The target is a GAF domain-containing protein from Actinomycetes, possibly a single domain of it.

Target sequence: MTPNGARVRSGQQGQSGQGGETALDAVDWASIHHTIEEEVGVVLFTVLRFTQGGEVMERIYSSHADEYPVGGTKQVATQVSPDWVAACRDSGEPFLGATPADLDRIFDDASTIKALGCGSILNVPIPGPDGAPLATVNMCAPEGTYTPTAQERAVQIIDTGVESAKQQGASA

Starting nanobody, numbered sequentially like the target: EVQLVESGGGQVETGGSLRLSCQASGSTLNIHIMAWFRQRPGKEREFVATIMKKSRFITYGSSVKGRFTISRDNAKSTVYLQMNSLKPEDTAVYYCYAVRHSSVSWGQGTQVTVSS

Every structure and binding outcome here is computed rather than measured.

## Round 1

The changes are Thr50Asp + Phe57Leu + Tyr97Met + Val99His. The binder's Thr50, Phe57 and Val99 rest on target Pro142, Thr147 and Val43, respectively. Its Tyr97 lies against Gly117 and Pro142 and hydrogen-bonds to the Leu116 backbone.

Grafting these onto the starting design, our first reference, greatly loosens its predicted grip. No reliable pose emerges. Losing the tyrosine and putting polar groups against nonpolar surface are both plausible causes.

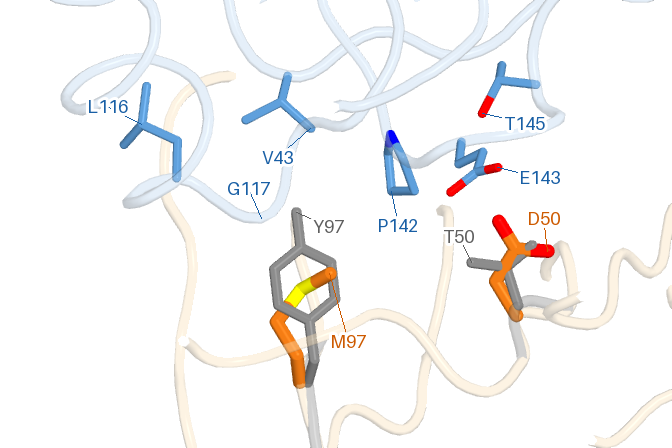
Thr50Asp and Tyr97Met overlaid on the reference pose near Leu116, Gly117 and Pro142, with old side chains gray, new ones orange and target residues blue. Here and below, any dashes link polar atoms that lie close in one sampled model; the text follows the consensus of the predictions, so the two can differ.

## Round 2

Next comes Thr59Asn + Tyr97Lys + Val99Ile + His101Asp. Binder Thr59 touches target Gly144 and His101 grazes Glu37; Tyr97 and Val99 sit as before.

Modelled with the target, this variant seems a far weaker binder. Its placement is uncertain, but lysine would bring charge to the tyrosine's nonpolar site, and aspartate might repel Glu37.

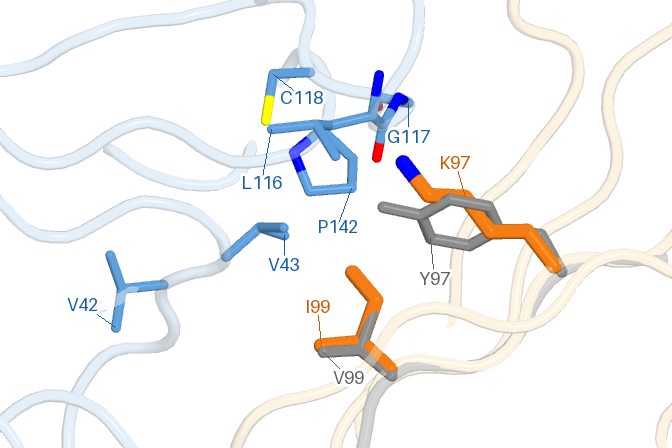
Tyr97Lys and Val99Ile overlaid on the reference pose near Val43, Leu116 and Pro142.

## Round 3

Met52Leu + Arg56Asn alters CDR2, where Met52 brushes target Val40 and Gly41 and Arg56 has no lasting contact.

With this pair present, the binder's hold is predicted to tighten, and the variant becomes the reference. Leu52 only skims Val40, Asn56 stays clear, and binder His32 loses its packing on Glu38, so the contacts don't explain the gain.

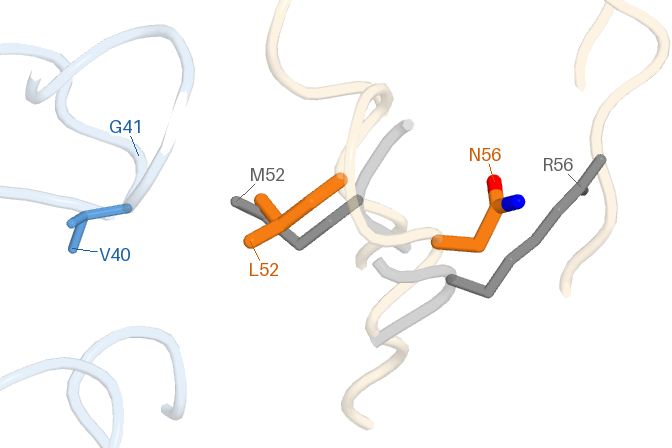
Met52Leu and Arg56Asn, shown with target Val40 and Gly41.

## Round 4

In Met34Trp + Val104Pro, the old methionine makes no consistent target contact, and the valine lightly touches target Val43 and Leu116.

The expected effect on affinity is beneficial, and both changes are carried forward. Pro104 packs against Val43, while Trp34 stays off the target. Binder His32, Ile33 and Leu52 gain packing on Glu38, Gly41 and Thr145, respectively, though Ser102 loses a hydrogen bond to the Val43 backbone. Proline may stiffen CDR3 usefully, or tryptophan may reshape the loops from beneath.

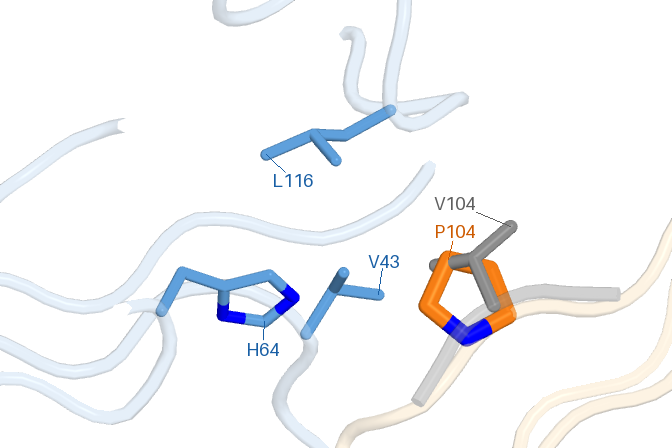
Val104Pro beside target Val43, His64 and Leu116.

## Round 5

Leu52Ser + Val99Leu replaces the residues resting on target Thr145 and Val43.

The variant is predicted to bind much worse than the reference. Ser52 loses contact. Leu99 still reaches Val43, but binder Phe37 leaves Gly117, Pro104 leaves Val43, and Tyr97 loses its hydrogen bond, while Phe57 picks up Thr149 and Ala150. Perhaps the larger leucine tilts the binder.

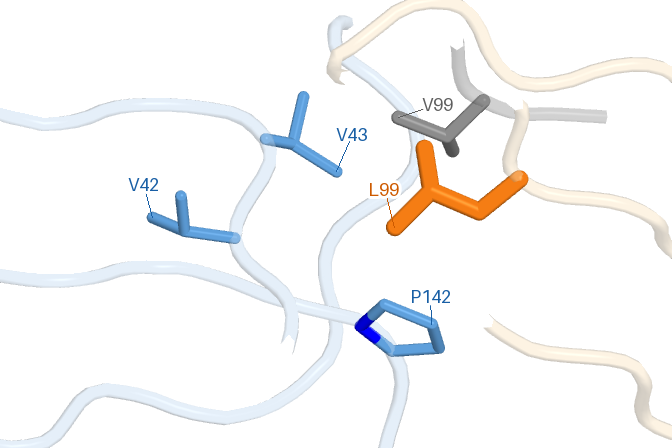
Val99Leu beside target Val42, Val43 and Pro142.

## Round 6

Here we have His32Asp + Ile33Phe + Thr59His + Val99Asp. Binder His32 lies against target Glu37 and Glu38, bonding to the Glu37 backbone. Ile33 covers Gly41 and Pro142, Thr59 meets Gly144, and Val99 meets Val43.

Adding these to the reference sharply weakens its modelled grip, leaving no trustworthy pose. Asp32 would face two glutamates and Asp99 a hydrophobic side chain, either of which could be costly.

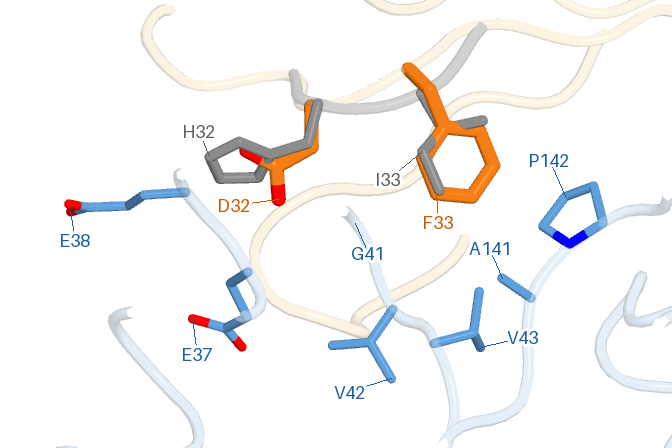
Ile33Phe and His32Asp overlaid on the reference pose near Glu37, Glu38, Gly41 and Pro142.

## Round 7

His101Arg + Ser103Val changes two CDR3 residues: the histidine just reaches target Glu37, and the serine has no stable contact.

In the modelled complex, the variant seems about equal to the reference, which stays. Arg101 only grazes Glu37 and Val103 makes no lasting contact, suggesting both positions are peripheral.

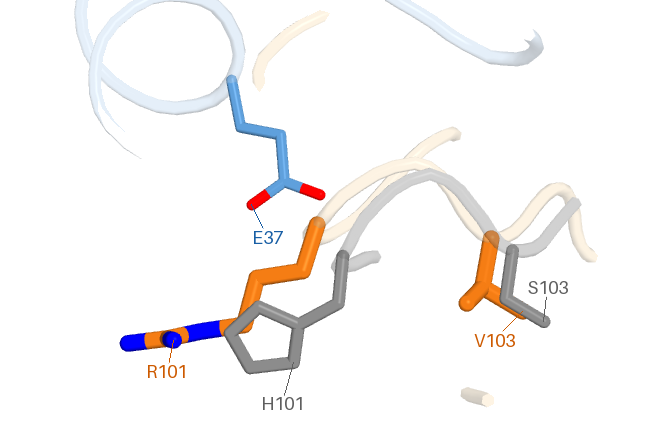
His101Arg and Ser103Val, shown with target Glu37.

## Round 8

His32Asn + Pro104Val replaces the histidine lying on target Glu37 and Glu38 and the proline on Val43.

With both in place, the hold is expected to loosen. Asn32 and Val104 make only glancing contacts, and Leu52 leaves Thr145. Ser102 trades packing on Val43 for its earlier backbone bond. This partly reverses round 4 despite Trp34 remaining, which hints that the proline matters.

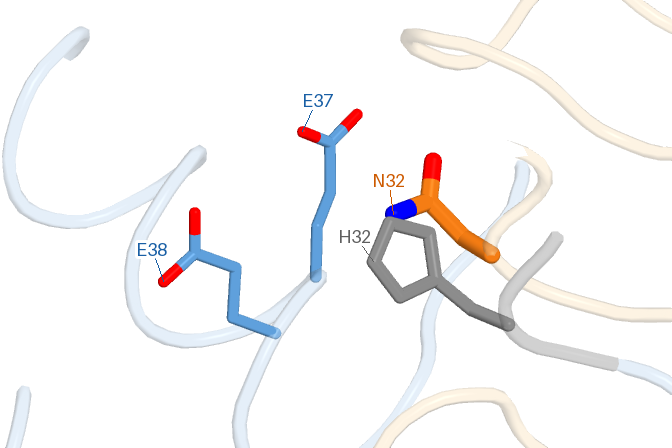
His32Asn beside target Glu37 and Glu38.

## Round 9

Now take His32Asn + Ile33Pro + Thr59Val + Tyr97Phe. The old residues contact, in order, target Glu37 and Glu38; Gly41 and Pro142; Gly144; and Leu116, Gly117 and Pro142.

The predicted effect on affinity is strongly detrimental. Asn32 bonds to the Glu37 and Val40 backbones, and Pro33 and Val59 keep their predecessors' contacts, but Thr50 leaves Pro142. Phe97 packs against Val43, Gly117 and Pro142, yet has no hydroxyl to offer Leu116. That missing bond is one suspect among several.

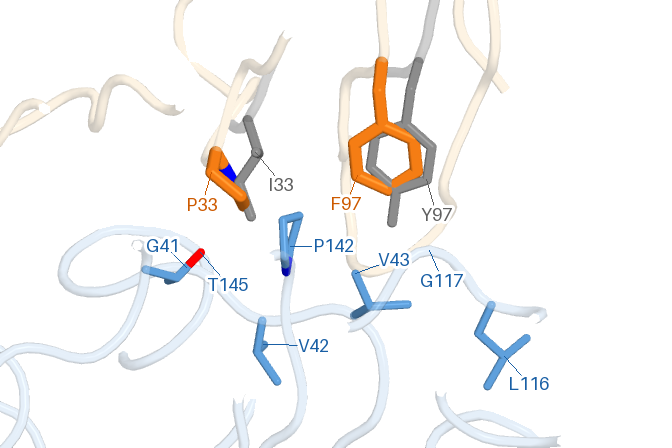
Tyr97Phe and Ile33Pro near target Gly41, Leu116, Gly117 and Pro142.

## Round 10

Ile33Lys + Pro104Asp exchanges the side chains covering target Gly41, Pro142 and Val43.

This variant is computed to be a far poorer binder than the reference, with no dependable pose. Both changes put charge on nonpolar surface, where shedding water is probably expensive.

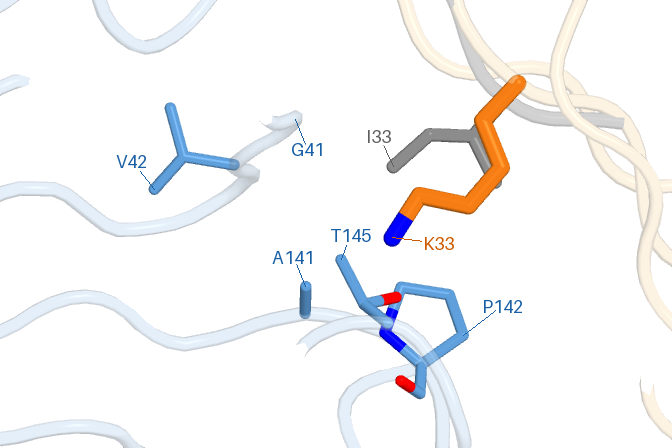
Ile33Lys overlaid on the reference pose near Gly41, Ala141 and Pro142.

## Round 11

The pair is Thr50Leu + Ser102Gly. Thr50 touches target Pro142. Ser102 lies against Val43, hydrogen-bonding through its side chain to target His33 and Glu37 and through its backbone to Glu37 and His64.

Grafted onto the reference, they greatly reduce its predicted grip. Leu50 still meets Pro142 and Gly102 keeps the backbone bonds. Phe57 takes over Thr145 from Leu52, and Pro104 gains Leu116. The lost serine hydroxyl is the likeliest cause, though Leu50 may contribute.

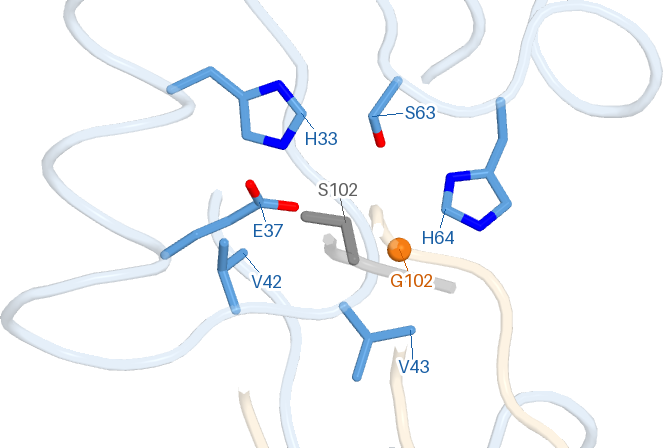
Ser102Gly beside target His33, Glu37 and His64.

## Round 12

Leu52His + Thr59Val changes the residues on target Thr145 and Gly144.

Modelled in complex, the variant looks much weaker, and its pose is unresolved. Histidine may suit the leucine's site poorly, but Val59 also featured in round 9's decline, so the cause stays open.

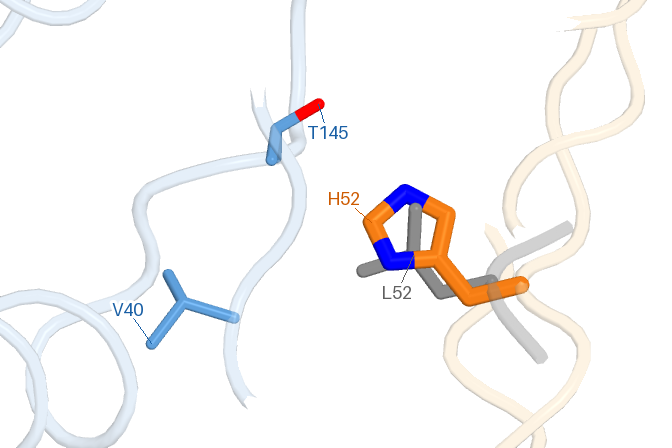
Leu52His overlaid on the reference pose near Val40 and Thr145.

## Round 13

His32Ser + Ser103Val replaces the histidine against target Glu37 and Glu38 and a serine away from the interface.

With these present, the predicted hold is about the same, so the reference stands. Ser32 merely brushes Glu37, Val103 remains uninvolved, and Thr50 slips off Pro142. The histidine's contacts appear dispensable, which points toward Pro104Val as the cause in round 8.

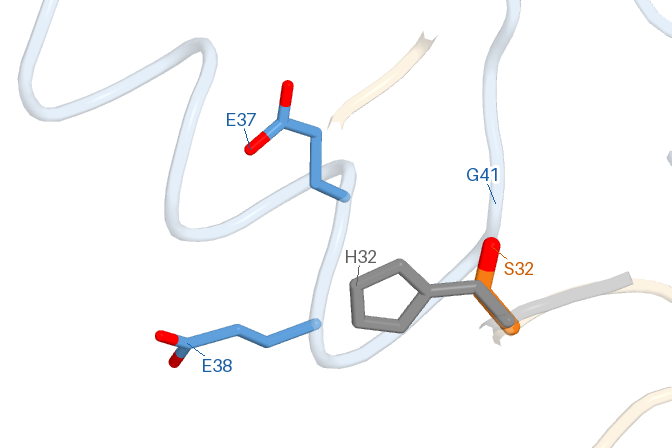
His32Ser beside target Glu37, Glu38 and Gly41.

## Round 14

Leu52Glu + Thr59Lys + Tyr97Trp + Val99Thr alters the binder's contacts with target Thr145, Gly144, the Leu116–Gly117–Pro142 patch and Val43, respectively.

The expected effect on affinity is severely detrimental, and no convincing pose is found. Two new charges, a larger ring and added polarity against Val43 could each contribute.

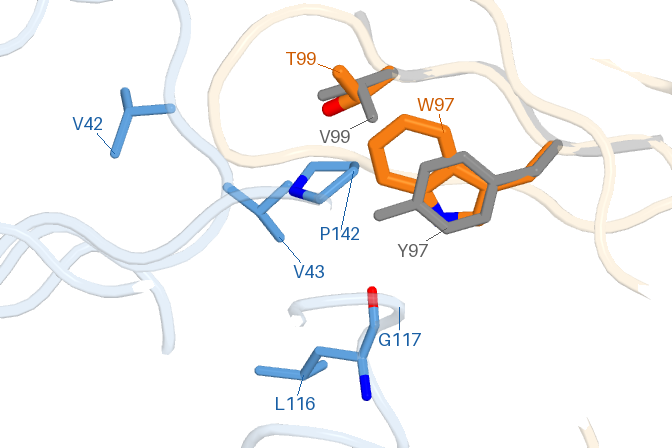
Tyr97Trp and Val99Thr overlaid on the reference pose near Val43, Leu116 and Pro142.

## Round 15

The changes are His32Ser + Lys53Arg + Lys54Ala + Phe57Ser. His32 lies on target Glu37 and Glu38, Lys53 has no persistent contact, Lys54 touches Glu39, and Phe57 touches Thr147.

The variant is predicted to bind better and becomes the reference. Ala54 retains Glu39, while Ser32 and Ser57 only skim Glu37 and Thr147. Arg53 just reaches Glu37 and Glu38, so charge complementarity may help, but these light contacts don't establish a cause.

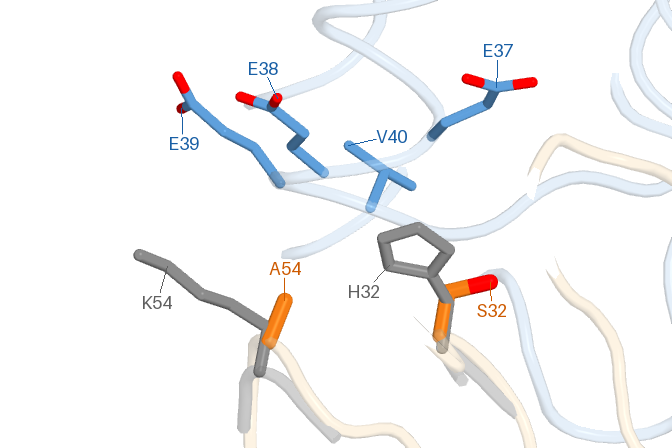
His32Ser and Lys54Ala beside target Glu37, Glu38 and Glu39.

## Round 16

Leu52Asp + Tyr97Trp replaces the leucine on target Thr145 and the tyrosine that bonds to Leu116 and covers Gly117 and Pro142.

Introducing them greatly loosens the modelled grip. Trp97 keeps those contacts and adds Val43, whereas Asp52 only grazes Val40 and Thr145. Ser102 shifts a bond from the Val42 backbone to that of Val43. Losing leucine's packing may be responsible, as in other polar replacements there, though tryptophan's bulk could also matter.

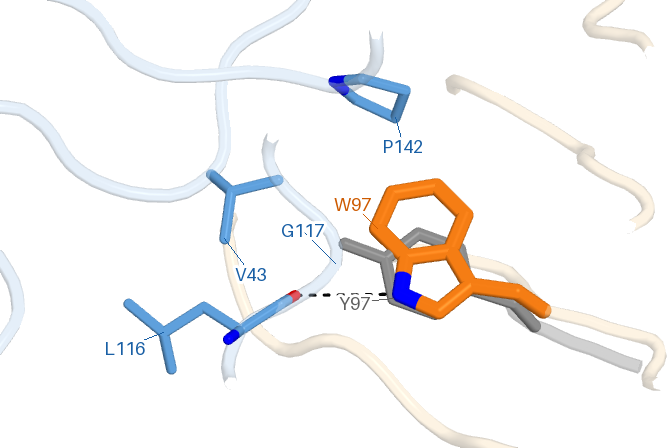
Tyr97Trp beside target Val43, Leu116, Gly117 and Pro142.

## Round 17

In Ile33His + Ser102Phe, the isoleucine covers target Gly41 and Pro142. The serine touches Val43 and bonds to target His33, Glu37, Val42 and His64.

The modelled variant appears far weaker and cannot be placed reliably. Phenylalanine would remove the hydroxyl and probably crowd that polar site, while histidine would replace aliphatic packing.

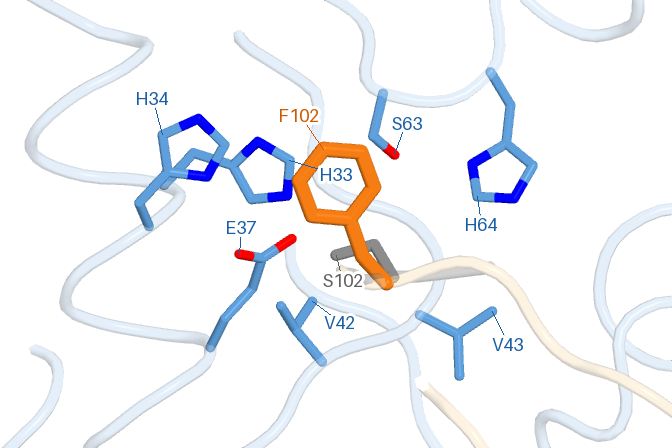
Ser102Phe overlaid on the reference pose near target His33, Glu37 and His64.

## Round 18

Ser57Gly + Pro104Glu changes a serine grazing target Thr147 and the proline on Val43.

With this pair, the hold is predicted to loosen drastically, without a credible pose. Like aspartate in round 10, glutamate would free the backbone and put charge beside Val43, the more likely explanation.

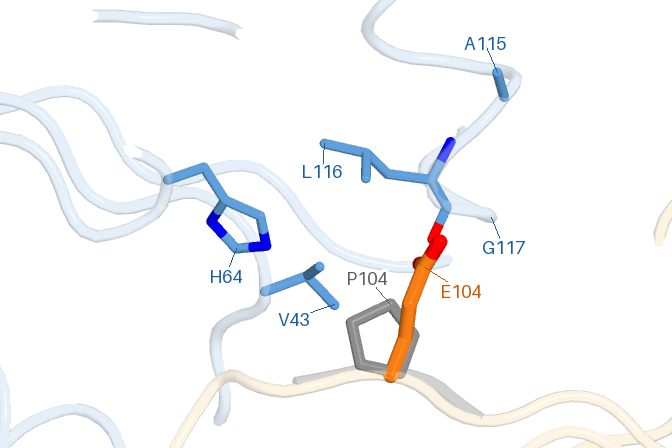
Pro104Glu overlaid on the reference pose near Val43, His64 and Leu116.

## The resulting design

The best design is that of round 15, predicted to bind far better than the start through a confidently modelled interface. It carries His32Ser + Met34Trp + Met52Leu + Lys53Arg + Lys54Ala + Arg56Asn + Phe57Ser + Val104Pro.

Final sequence: EVQLVESGGGQVETGGSLRLSCQASGSTLNISIWAWFRQRPGKEREFVATILRASNSITYGSSVKGRFTISRDNAKSTVYLQMNSLKPEDTAVYYCYAVRHSSPSWGQGTQVTVSS

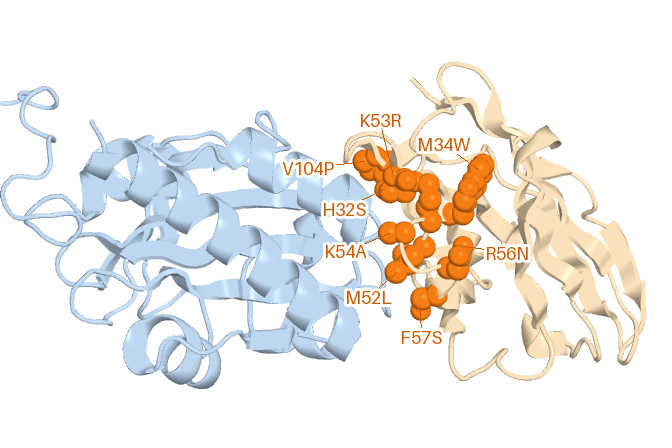
The final complex, with the target pale blue, the binder pale orange and side chains that differ from the start as orange spheres.

## What this target wants

Since changes always came in groups, individual preferences are inferences. The predictions favor compact nonpolar side chains on the target's uncharged surface: Ile33 on Gly41 and Pro142, Leu52 on Thr145, and Val99 and Pro104 on Val43. They also favor two hydroxyls: Tyr97 bonding to the Leu116 backbone, and the small Ser102 bonding to target His33 and Glu37. Thr59 on Gly144 appears worth keeping. Framework Phe37 and Trp106 on Gly117, and Phe47 on Glu143, complete the interface but were never varied.

Binder positions 32, 57, 101 and 103 appear more tolerant. The predictions argue against charge at 33, 52, 97, 99 or 104, extra bulk at 99 or 102, new acidic residues near target Glu37 and Glu38, and losing either hydroxyl.